Q: What are the two sequences?

A: The target is a stress-response A/B barrel domain-containing protein, or possibly one domain of it: MIRHLGGFKFKDETTPEQIRYCFSELRAMVGQLPGLLKIEHGPHKSDEGLDEGLEHVFCMTFDSFESRDAYLPHPIHMERVELFGLYLERAIVLDFEPTPECTAAL

The starting binder is a nanobody, numbered sequentially along its chain: QVQLQESGGGLVQAGGSLRLSCAASGRTDSILAMGWFRQAPGKEREFVAAVNWKSGITYYADSVKGRFTISRDNAKNTVFLQMNSLKPEDTAVYYCAGQVGDTSSGNRFDVLYWGKGTQVTVSS

Computed backbone of the complex, before any changes:
Amino acid sequence: MIRHLGGFKFKDETTPEQIRYCFSELRAMVGQLPGLLKIEHGPHKSDEGLDEGLEHVFCMTFDSFESRDAYLPHPIHMERVELFGLYLERAIVLDFEPTPECTAAL
Amino acid sequence: QVQLQESGGGLVQAGGSLRLSCAASGRTDSILAMGWFRQAPGKEREFVAAVNWKSGITYYADSVKGRFTISRDNAKNTVFLQMNSLKPEDTAVYYCAGQVGDTSSGNRFDVLYWGKGTQVTVSS
């Protein structure tokens, strides 16, 4: 399974209501995109100062790289790119596949 | 910082074909996807087709599947829409869209750029 994860910093003038709306629209993609299994997000909560100013974190889980690649040009995703573009100052996005040999768990 | 220029629109009879082109210029090294939307008078802009720039994976609106084909030429930064079996309801202004990972001033996740549009008219 593929993790598509990252962080956002919103513009200083962006309101908490606008941020909530952005994330509600992000969550609404679940069930509309083949192979998008889960979306998780939340405010950044660390005092370490190693965050590059990013304030919100997200993680999307795809069943395959093919599903992730189909997501990029999908109209539902493009609509969210346009929406977030009104309010974002900065973002970082990283993708990886956790494998059994790259996993430790209880 | 990306400019998109559509071409290839025109008048065609129902059942006919047209091929649209959209050339990207400017900072094209960060193109992630390109696609087509259309807008008929008095209607909302609607999705037509798109292609992932690196992988070549495509997505189509249900209304055009089997009739329209999107393709790209990465070397020329150009996306194409081959439109076959055209119907009067395909009449619209067709807009090229480019999804770009814009890193100029203030790291952005993605930015969506739009062309100026090209008219497609399908007569019965």
């Amino acid at each position: 399974m593929i993790r598509h994860l990252g962080g956002f910093k919103f513009k200083d003038e962006t309101t908490p209501e606008q941020i909530r709306y952005c994330f509600s629209e992000l969550r609404a993609m679940v069930g509309q995109l083949p192979g998008l299994l889960k979306i998780e997000h939340g405010p950044h909560k660390s005092d370490e100062g190693l965050d590059e100013g990013l304030e919100h974190v997200f993680c999307m889980t795809f069943d395959s790289f093919e599903s992730r690649d189909a997501y990029l040009p999908h109209p539902i995703h493009m609509e969210r790119v346009e929406l977030f573009g009104l309010y974002l100052e900065r973002a970082i996005v990283l993708d990886f596949e956790p494998t059994p040999e790259c996993t430790a768990a209880l | 910082q990306v400019q998109l220029q559509e071409s290839g629109g025109g008048l065609v009879q129902a059942g006919g074909s047209l091929r649209l082109s959209c050339a990207a210029s400017g900072r094209t090294d960060s193109i992630l996807a390109m696609g087509w939307f259309r807008q008929a008078p008095g209607k909302e802009r609607e999705f037509v087709a798109a292609v992932n720039w690196k992988s070549g994976i495509t997505y189509y609106a249900d209304s055009v599947k089997g009739r329209f084909t999107i393709s790209r030429d990465n070397a020329k930064n150009t996306v194409f829409l081959q439109m076959n079996s055209l119907k009067p309801e395909d009449t619209a202004v067709y807009y090229c869209a480019g999804q770009v990972g814009d890193t100029s001033s203030g790291n952005r996740f993605d930015v969506l750029y739009w062309g100026k549009g090209t008219q497609v008219t399908v007569s019965s």

Q: Where does the nanobody sit?

A: All structures here, and all verdicts on whether an edit helps binding, are computed rather than measured. The site centres on a mostly helical stretch of the target, from Glu66 to Gly85, and extends to the strand holding Glu89, Arg90 and Ala91. The binder's CDR1 and CDR2 gather around target Pro73, framework residues meet target Pro75, Met78 and Glu82, and CDR3 reaches the strand. Each mutant is compared with the current lead, initially this starting design.

Q: What does Ala50Phe do in the binder's CDR2?

A: It is predicted to destabilize the complex. Ala50 rests its methyl group against target Pro73, whereas the mutant has no reliable docked structure. A phenyl ring probably needs more room than this spot offers.

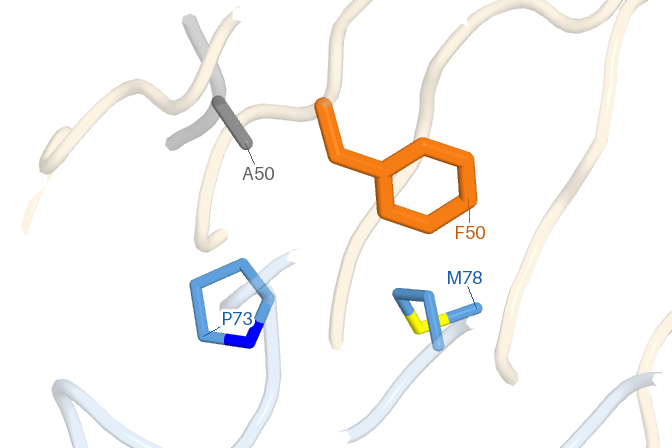
Ala50Phe beside target Pro73 and Met78, with the old side chain gray, the new one orange and target residues blue. These views use one predicted model apiece and draw its polar contacts as dashes; the description keeps to bonds found in a majority of the models.

Q: And Gly106Phe, in CDR3?

A: The predicted effect is negative. Gly106 only grazes target Glu89, and with phenylalanine the binder cannot be placed with confidence. The ring may crowd the target's strand, or the loop may need glycine's flexibility.

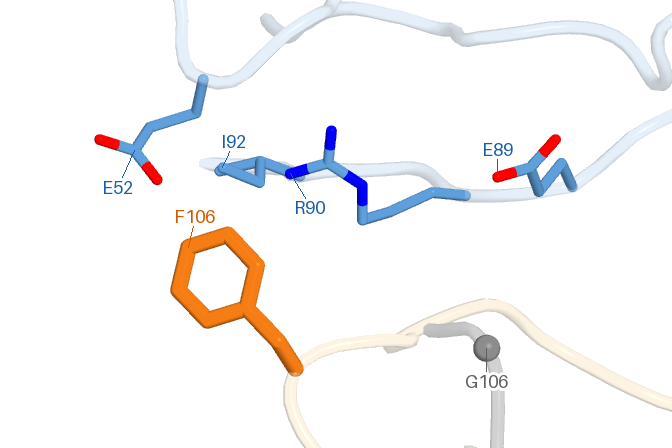
Gly106Phe, laid onto the earlier design's pose, with target Glu52, Glu89, Arg90 and Ile92.

Q: How does Val51Gly in CDR2 fare?

A: Predicted stability is about the same, so the current lead stays. Either residue makes only glancing contact with target Pro73, suggesting that this side chain contributes little to the interface. Elsewhere, binder Gln99 trades packing on target Leu72 for a hydrogen bond to its backbone.

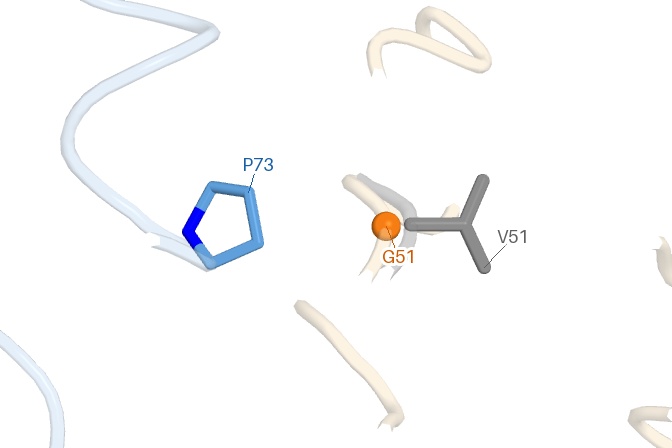
Val51Gly near target Pro73.

Q: What about Gly101Phe in CDR3?

A: This edit is predicted to stabilize the complex, and the mutant becomes the current lead. Neither residue has a lasting contact with the target. However, binder Arg108 now forms a backbone-to-backbone hydrogen bond with target Ala91 and packs against target Arg90, despite their like charges. Phenylalanine may act indirectly, favoring a loop shape that pairs with the strand.

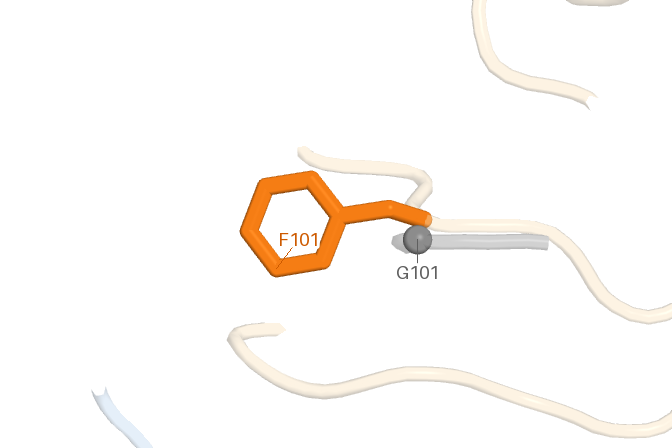
Gly101Phe, with no target residue close enough to be drawn.

Q: What follows from Asp110Leu, also in CDR3?

A: The predicted effect is negative. Asp110 just brushes target Val81, while leucine packs against it, and binder Phe109 gains contact with target Arg90 and Ala91. Pairing two hydrophobic side chains looks reasonable, so these contacts do not explain the loss.

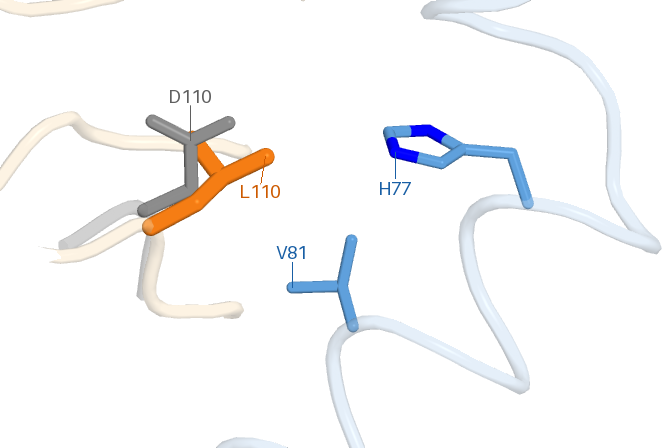
Asp110Leu with target His77 and Val81.

Q: And Leu112Phe, near the end of that loop?

A: It is predicted to destabilize the complex greatly. Leu112 lies against Met78 and Glu82 on the target's helix, and the mutant yields no dependable binding arrangement. Both side chains are hydrophobic, so the larger, rigid ring is probably the wrong shape.

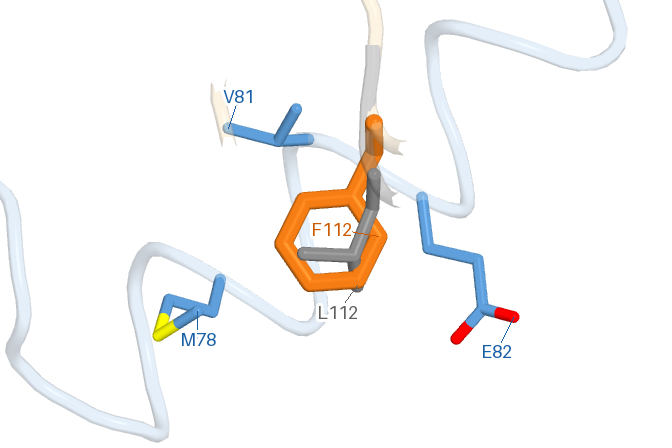
Leu112Phe with target Met78, Val81 and Glu82.

Q: What happens with Ile57Ser in CDR2?

A: The complex is predicted to be less stable. Ile57 covers target Asp69 and Ala70, but the short, polar serine keeps no steady hold on the target. Binder Phe109 gains packing on target Ala91, apparently too little to replace that nonpolar cover.

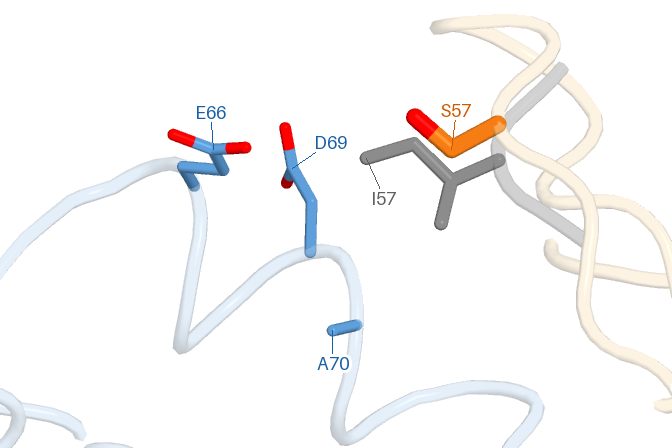
Ile57Ser with target Glu66, Asp69 and Ala70.

Q: How does nearby Ser55Gly do?

A: Its predicted effect is negative. Serine's light touch on target Asp69 disappears, and binder Ile57 loses target Ala70. Binder Asn107 also replaces Arg108 against target Arg90. Glycine may loosen the CDR2 turn enough to shift the fit.

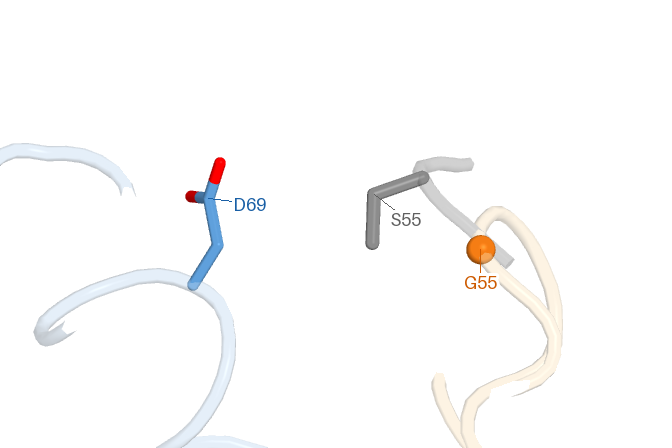
Ser55Gly near target Asp69.

Q: And Ser55Trp?

A: A large destabilization is predicted. Where serine sits at the edge of target Asp69, tryptophan leaves the binder without a convincing position on the target. The turn may have little room for so much bulk.

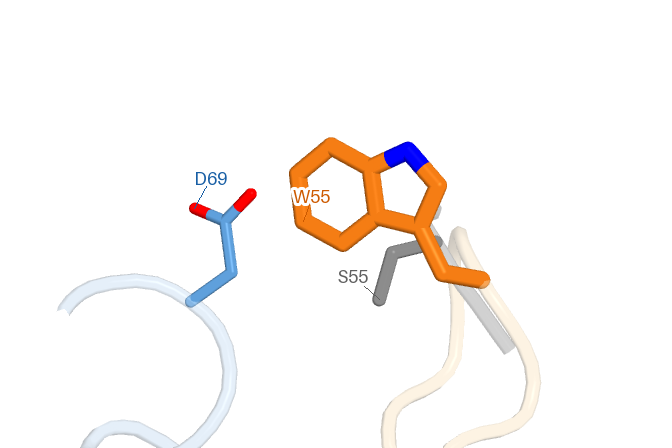
Ser55Trp near target Asp69.

Q: What about Ser55Arg?

A: The predicted effect is negative. Arginine turns serine's faint contact into packing and a salt bridge with target Asp69, and binder Phe109 adds contacts with target Arg90 and Ala91. An exposed salt bridge may not repay the cost of immobilizing a long side chain. Together, the edits at 55 suggest a preference for a small polar residue.

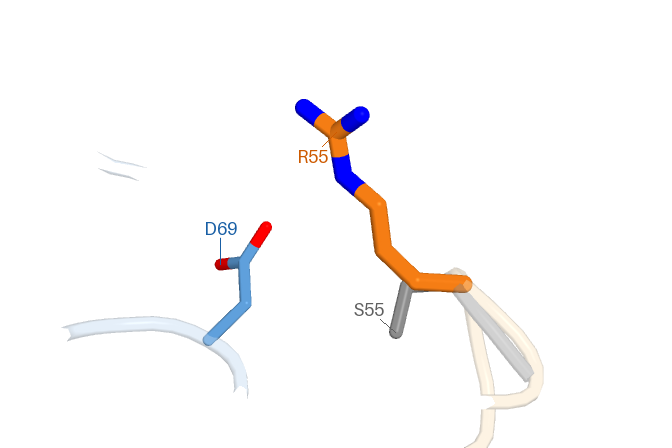
Ser55Arg near target Asp69.

Q: In CDR1, what does Ala33Gly do?

A: It is predicted to destabilize the complex. Alanine touches target Pro73, and glycine loses that contact, probably leaving a gap. Binder Trp114 also loses its hydrogen bond to target Glu82, although binder Phe109 gains packing on target Arg90 and Ala91.

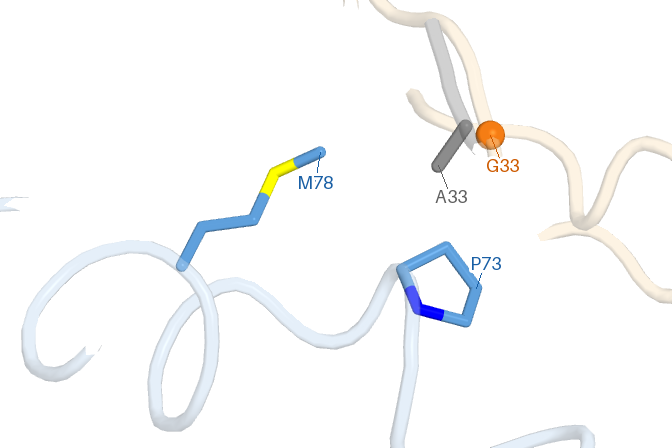
Ala33Gly with target Pro73 and Met78.

Q: How does Thr103Ser in CDR3 turn out?

A: The predicted effect is positive, and this mutant becomes the current lead, keeping Phe101. Neither threonine nor serine is in steady contact with the target. Binder Ser55, in another loop, now packs against target Asp69, but the contacts offer no direct explanation for the gain.

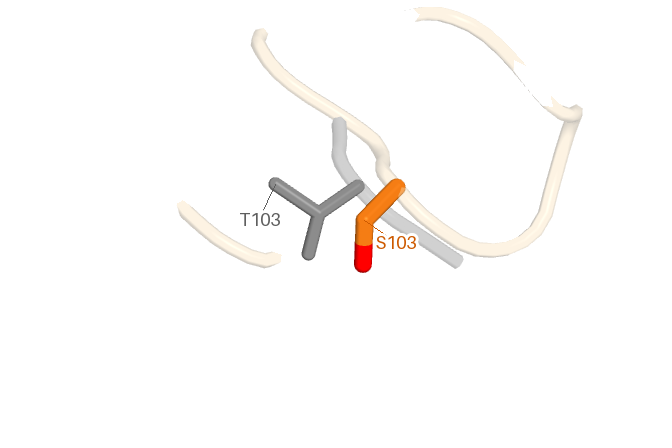
Thr103Ser, with no target residue close enough to be drawn.

Q: And Gln99Tyr, at the start of CDR3?

A: The complex is predicted to be strongly destabilized. Gln99 packs against target Val81, while tyrosine also reaches target Leu72 and His77. Binder Asn52 gains packing on target Asp69, and binder Ser55 a hydrogen bond to it. The added contacts do not account for the result, though the ring may be too tight a fit.

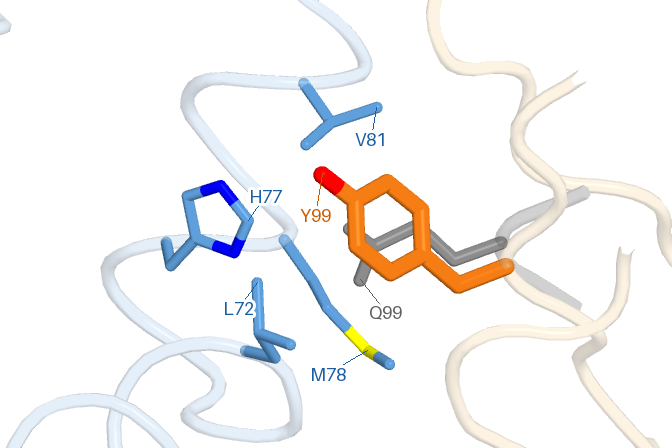
Gln99Tyr with target Leu72, His77, Met78 and Val81.

Q: What does Ala33Val do in CDR1?

A: It is predicted to stabilize the complex, and it joins Phe101 and Ser103 in the current lead. Alanine reaches only target Pro73, whereas valine also meets target Leu72 and Met78. Binder Tyr59 gains contact with target Pro73, while binder Leu112 gives up target Met78. Valine's compact branches seem to fill this hydrophobic hollow better.

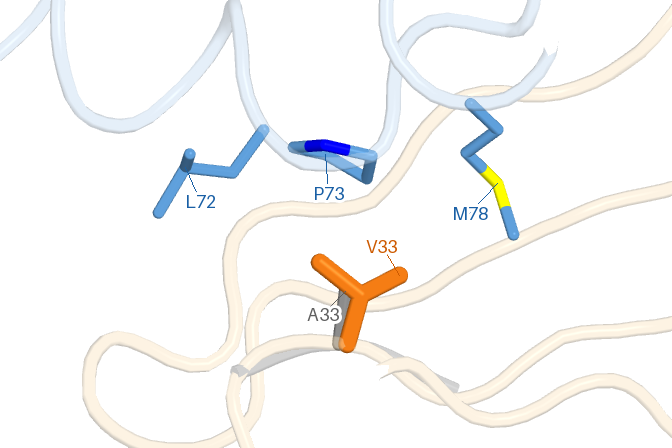
Ala33Val with target Leu72, Pro73 and Met78.

Q: What about Leu112Lys in CDR3?

A: The predicted effect is strongly negative. Lysine keeps leucine's packing on target Glu82 and adds a salt bridge, and binder Gln99 picks up target Met78. But Glu82 loses its salt bridge with binder Arg45 and its hydrogen bond with binder Trp114, and binder Arg108's charge moves away from target Arg90. Lysine appears to displace the glutamate's existing partners.

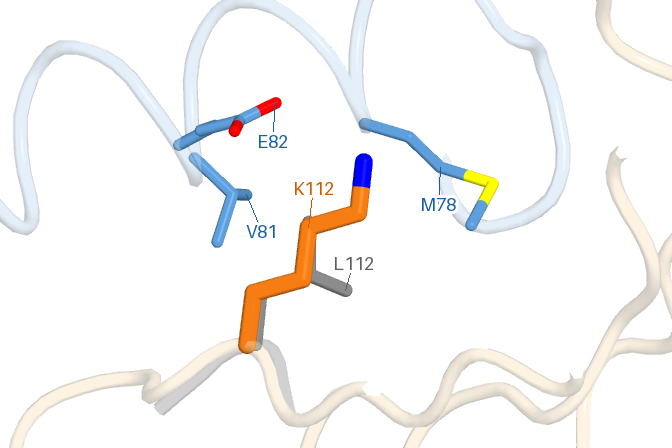
Leu112Lys with target Met78, Val81 and Glu82.

Q: How does Val33Leu compare in CDR1?

A: It is predicted to destabilize the complex severely. Leucine retains valine's contacts with target Leu72 and Met78 but loses target Pro73, while binder Phe109 gains target Arg90. The hollow seems selective for size and shape: glycine and alanine underfill it, and leucine extends too far to sit snugly.

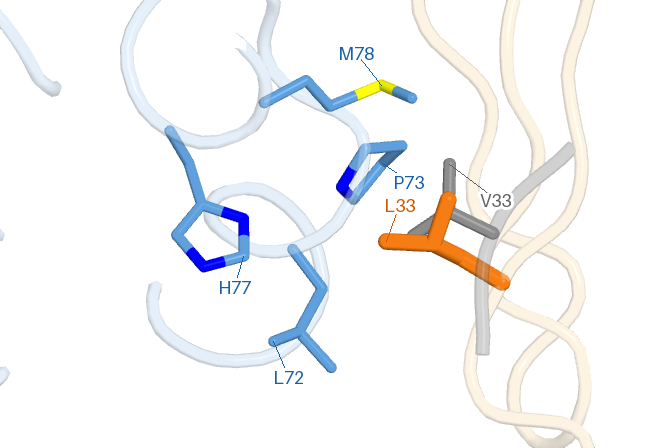
Val33Leu with target Leu72, Pro73, His77 and Met78.

Q: And Ala50Pro in CDR2?

A: A large negative effect is predicted. Proline keeps alanine's contact with target Pro73 and adds target Met78. Binder Tyr59, however, loses its hydrogen bond to target His74, instead packing on target Ala70 and bonding to its backbone. Proline may distort the binder's strand and, like phenylalanine, crowd a space suited to alanine.

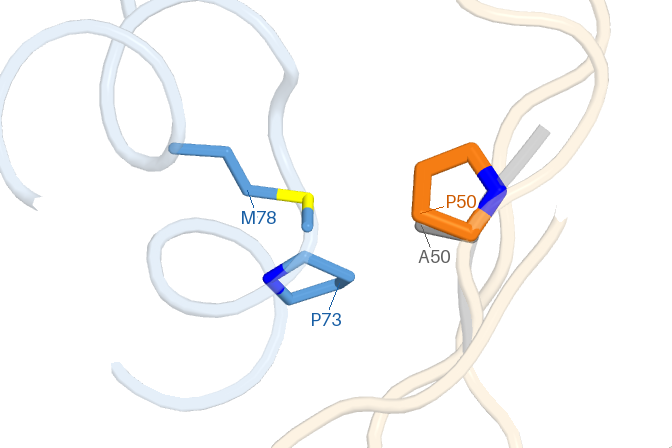
Ala50Pro with target Pro73 and Met78.

Q: What happens with Asn52Arg in the same loop?

A: The predicted complex is far less stable. Asn52 hydrogen-bonds to the backbone of target Asp69 and packs on target Pro73. Arginine keeps both, adding a salt bridge to Asp69 and packing on it and target Leu72. Yet it approaches the like charge of target Arg68, while binder Ser55 loses target Asp69 and binder Ile57 loses target Ala70. Repulsion and displaced neighbours probably outweigh the gains.

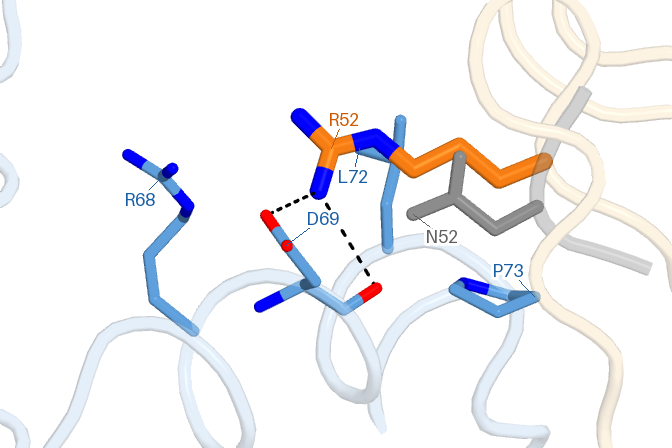
Asn52Arg with target Arg68, Asp69, Leu72 and Pro73.

Q: And Val51Ile, next to it?

A: The predicted effect is neutral, and the current lead stands. Isoleucine, like valine, only skims target Pro73. This agrees with the glycine mutant: side-chain size here seems to matter little to the interface.

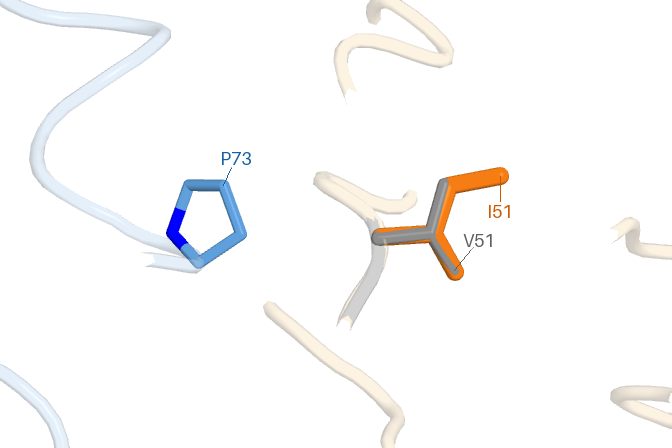
Val51Ile near target Pro73.

Q: Which design is best overall?

A: The one carrying Ala33Val, Gly101Phe and Thr103Ser. It is predicted to form a far more stable complex than the starting design, with a confidently modelled interface.

Its sequence is: QVQLQESGGGLVQAGGSLRLSCAASGRTDSILVMGWFRQAPGKEREFVAAVNWKSGITYYADSVKGRFTISRDNAKNTVFLQMNSLKPEDTAVYYCAGQVFDSSSGNRFDVLYWGKGTQVTVSS

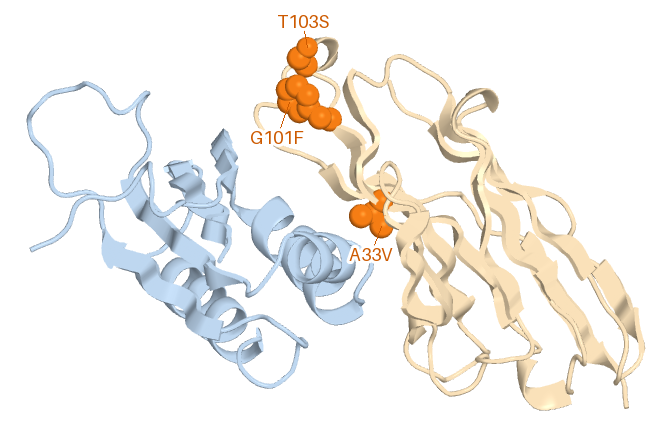
The whole final complex, with the target pale blue, the binder pale orange and the side chains that differ from the start as orange spheres.

Q: What does this target want from a binder?

A: The predictions favor compact, closely fitting side chains around the target's hydrophobic Leu72, Pro73 and Met78: valine at binder position 33 and alanine at 50. At target Asp69 and Ala70, they favor the binder's small polar Asn52 and Ser55 beside the nonpolar Ile57. Binder Phe37, Phe47 and Tyr59 extend the aromatic cover over target Met78, Pro75 and His74, though none is tested by an edit.

Further along the helix, the preferred binder has Gln99 against target Val81, retains Asp110, and places Leu112 beside target Glu82, leaving that charge to binder Arg45 and Trp114. At the target's strand, binder Arg108 supplies a backbone hydrogen bond and Phe109 supplies packing. Phe101 and Ser103 seem to help CDR3 indirectly, while binder position 51 is tolerant.

The predictions disfavor aromatic bulk at binder positions 50, 55, 99, 106 and 112, proline at 50, leucine at 33 or 110, and trimming back 33, 55 or 57. They also disfavor positive charges at 52, 55 and 112, even though each makes a salt bridge. On this surface, a good fit that preserves neighbouring interactions appears to matter more than added contacts.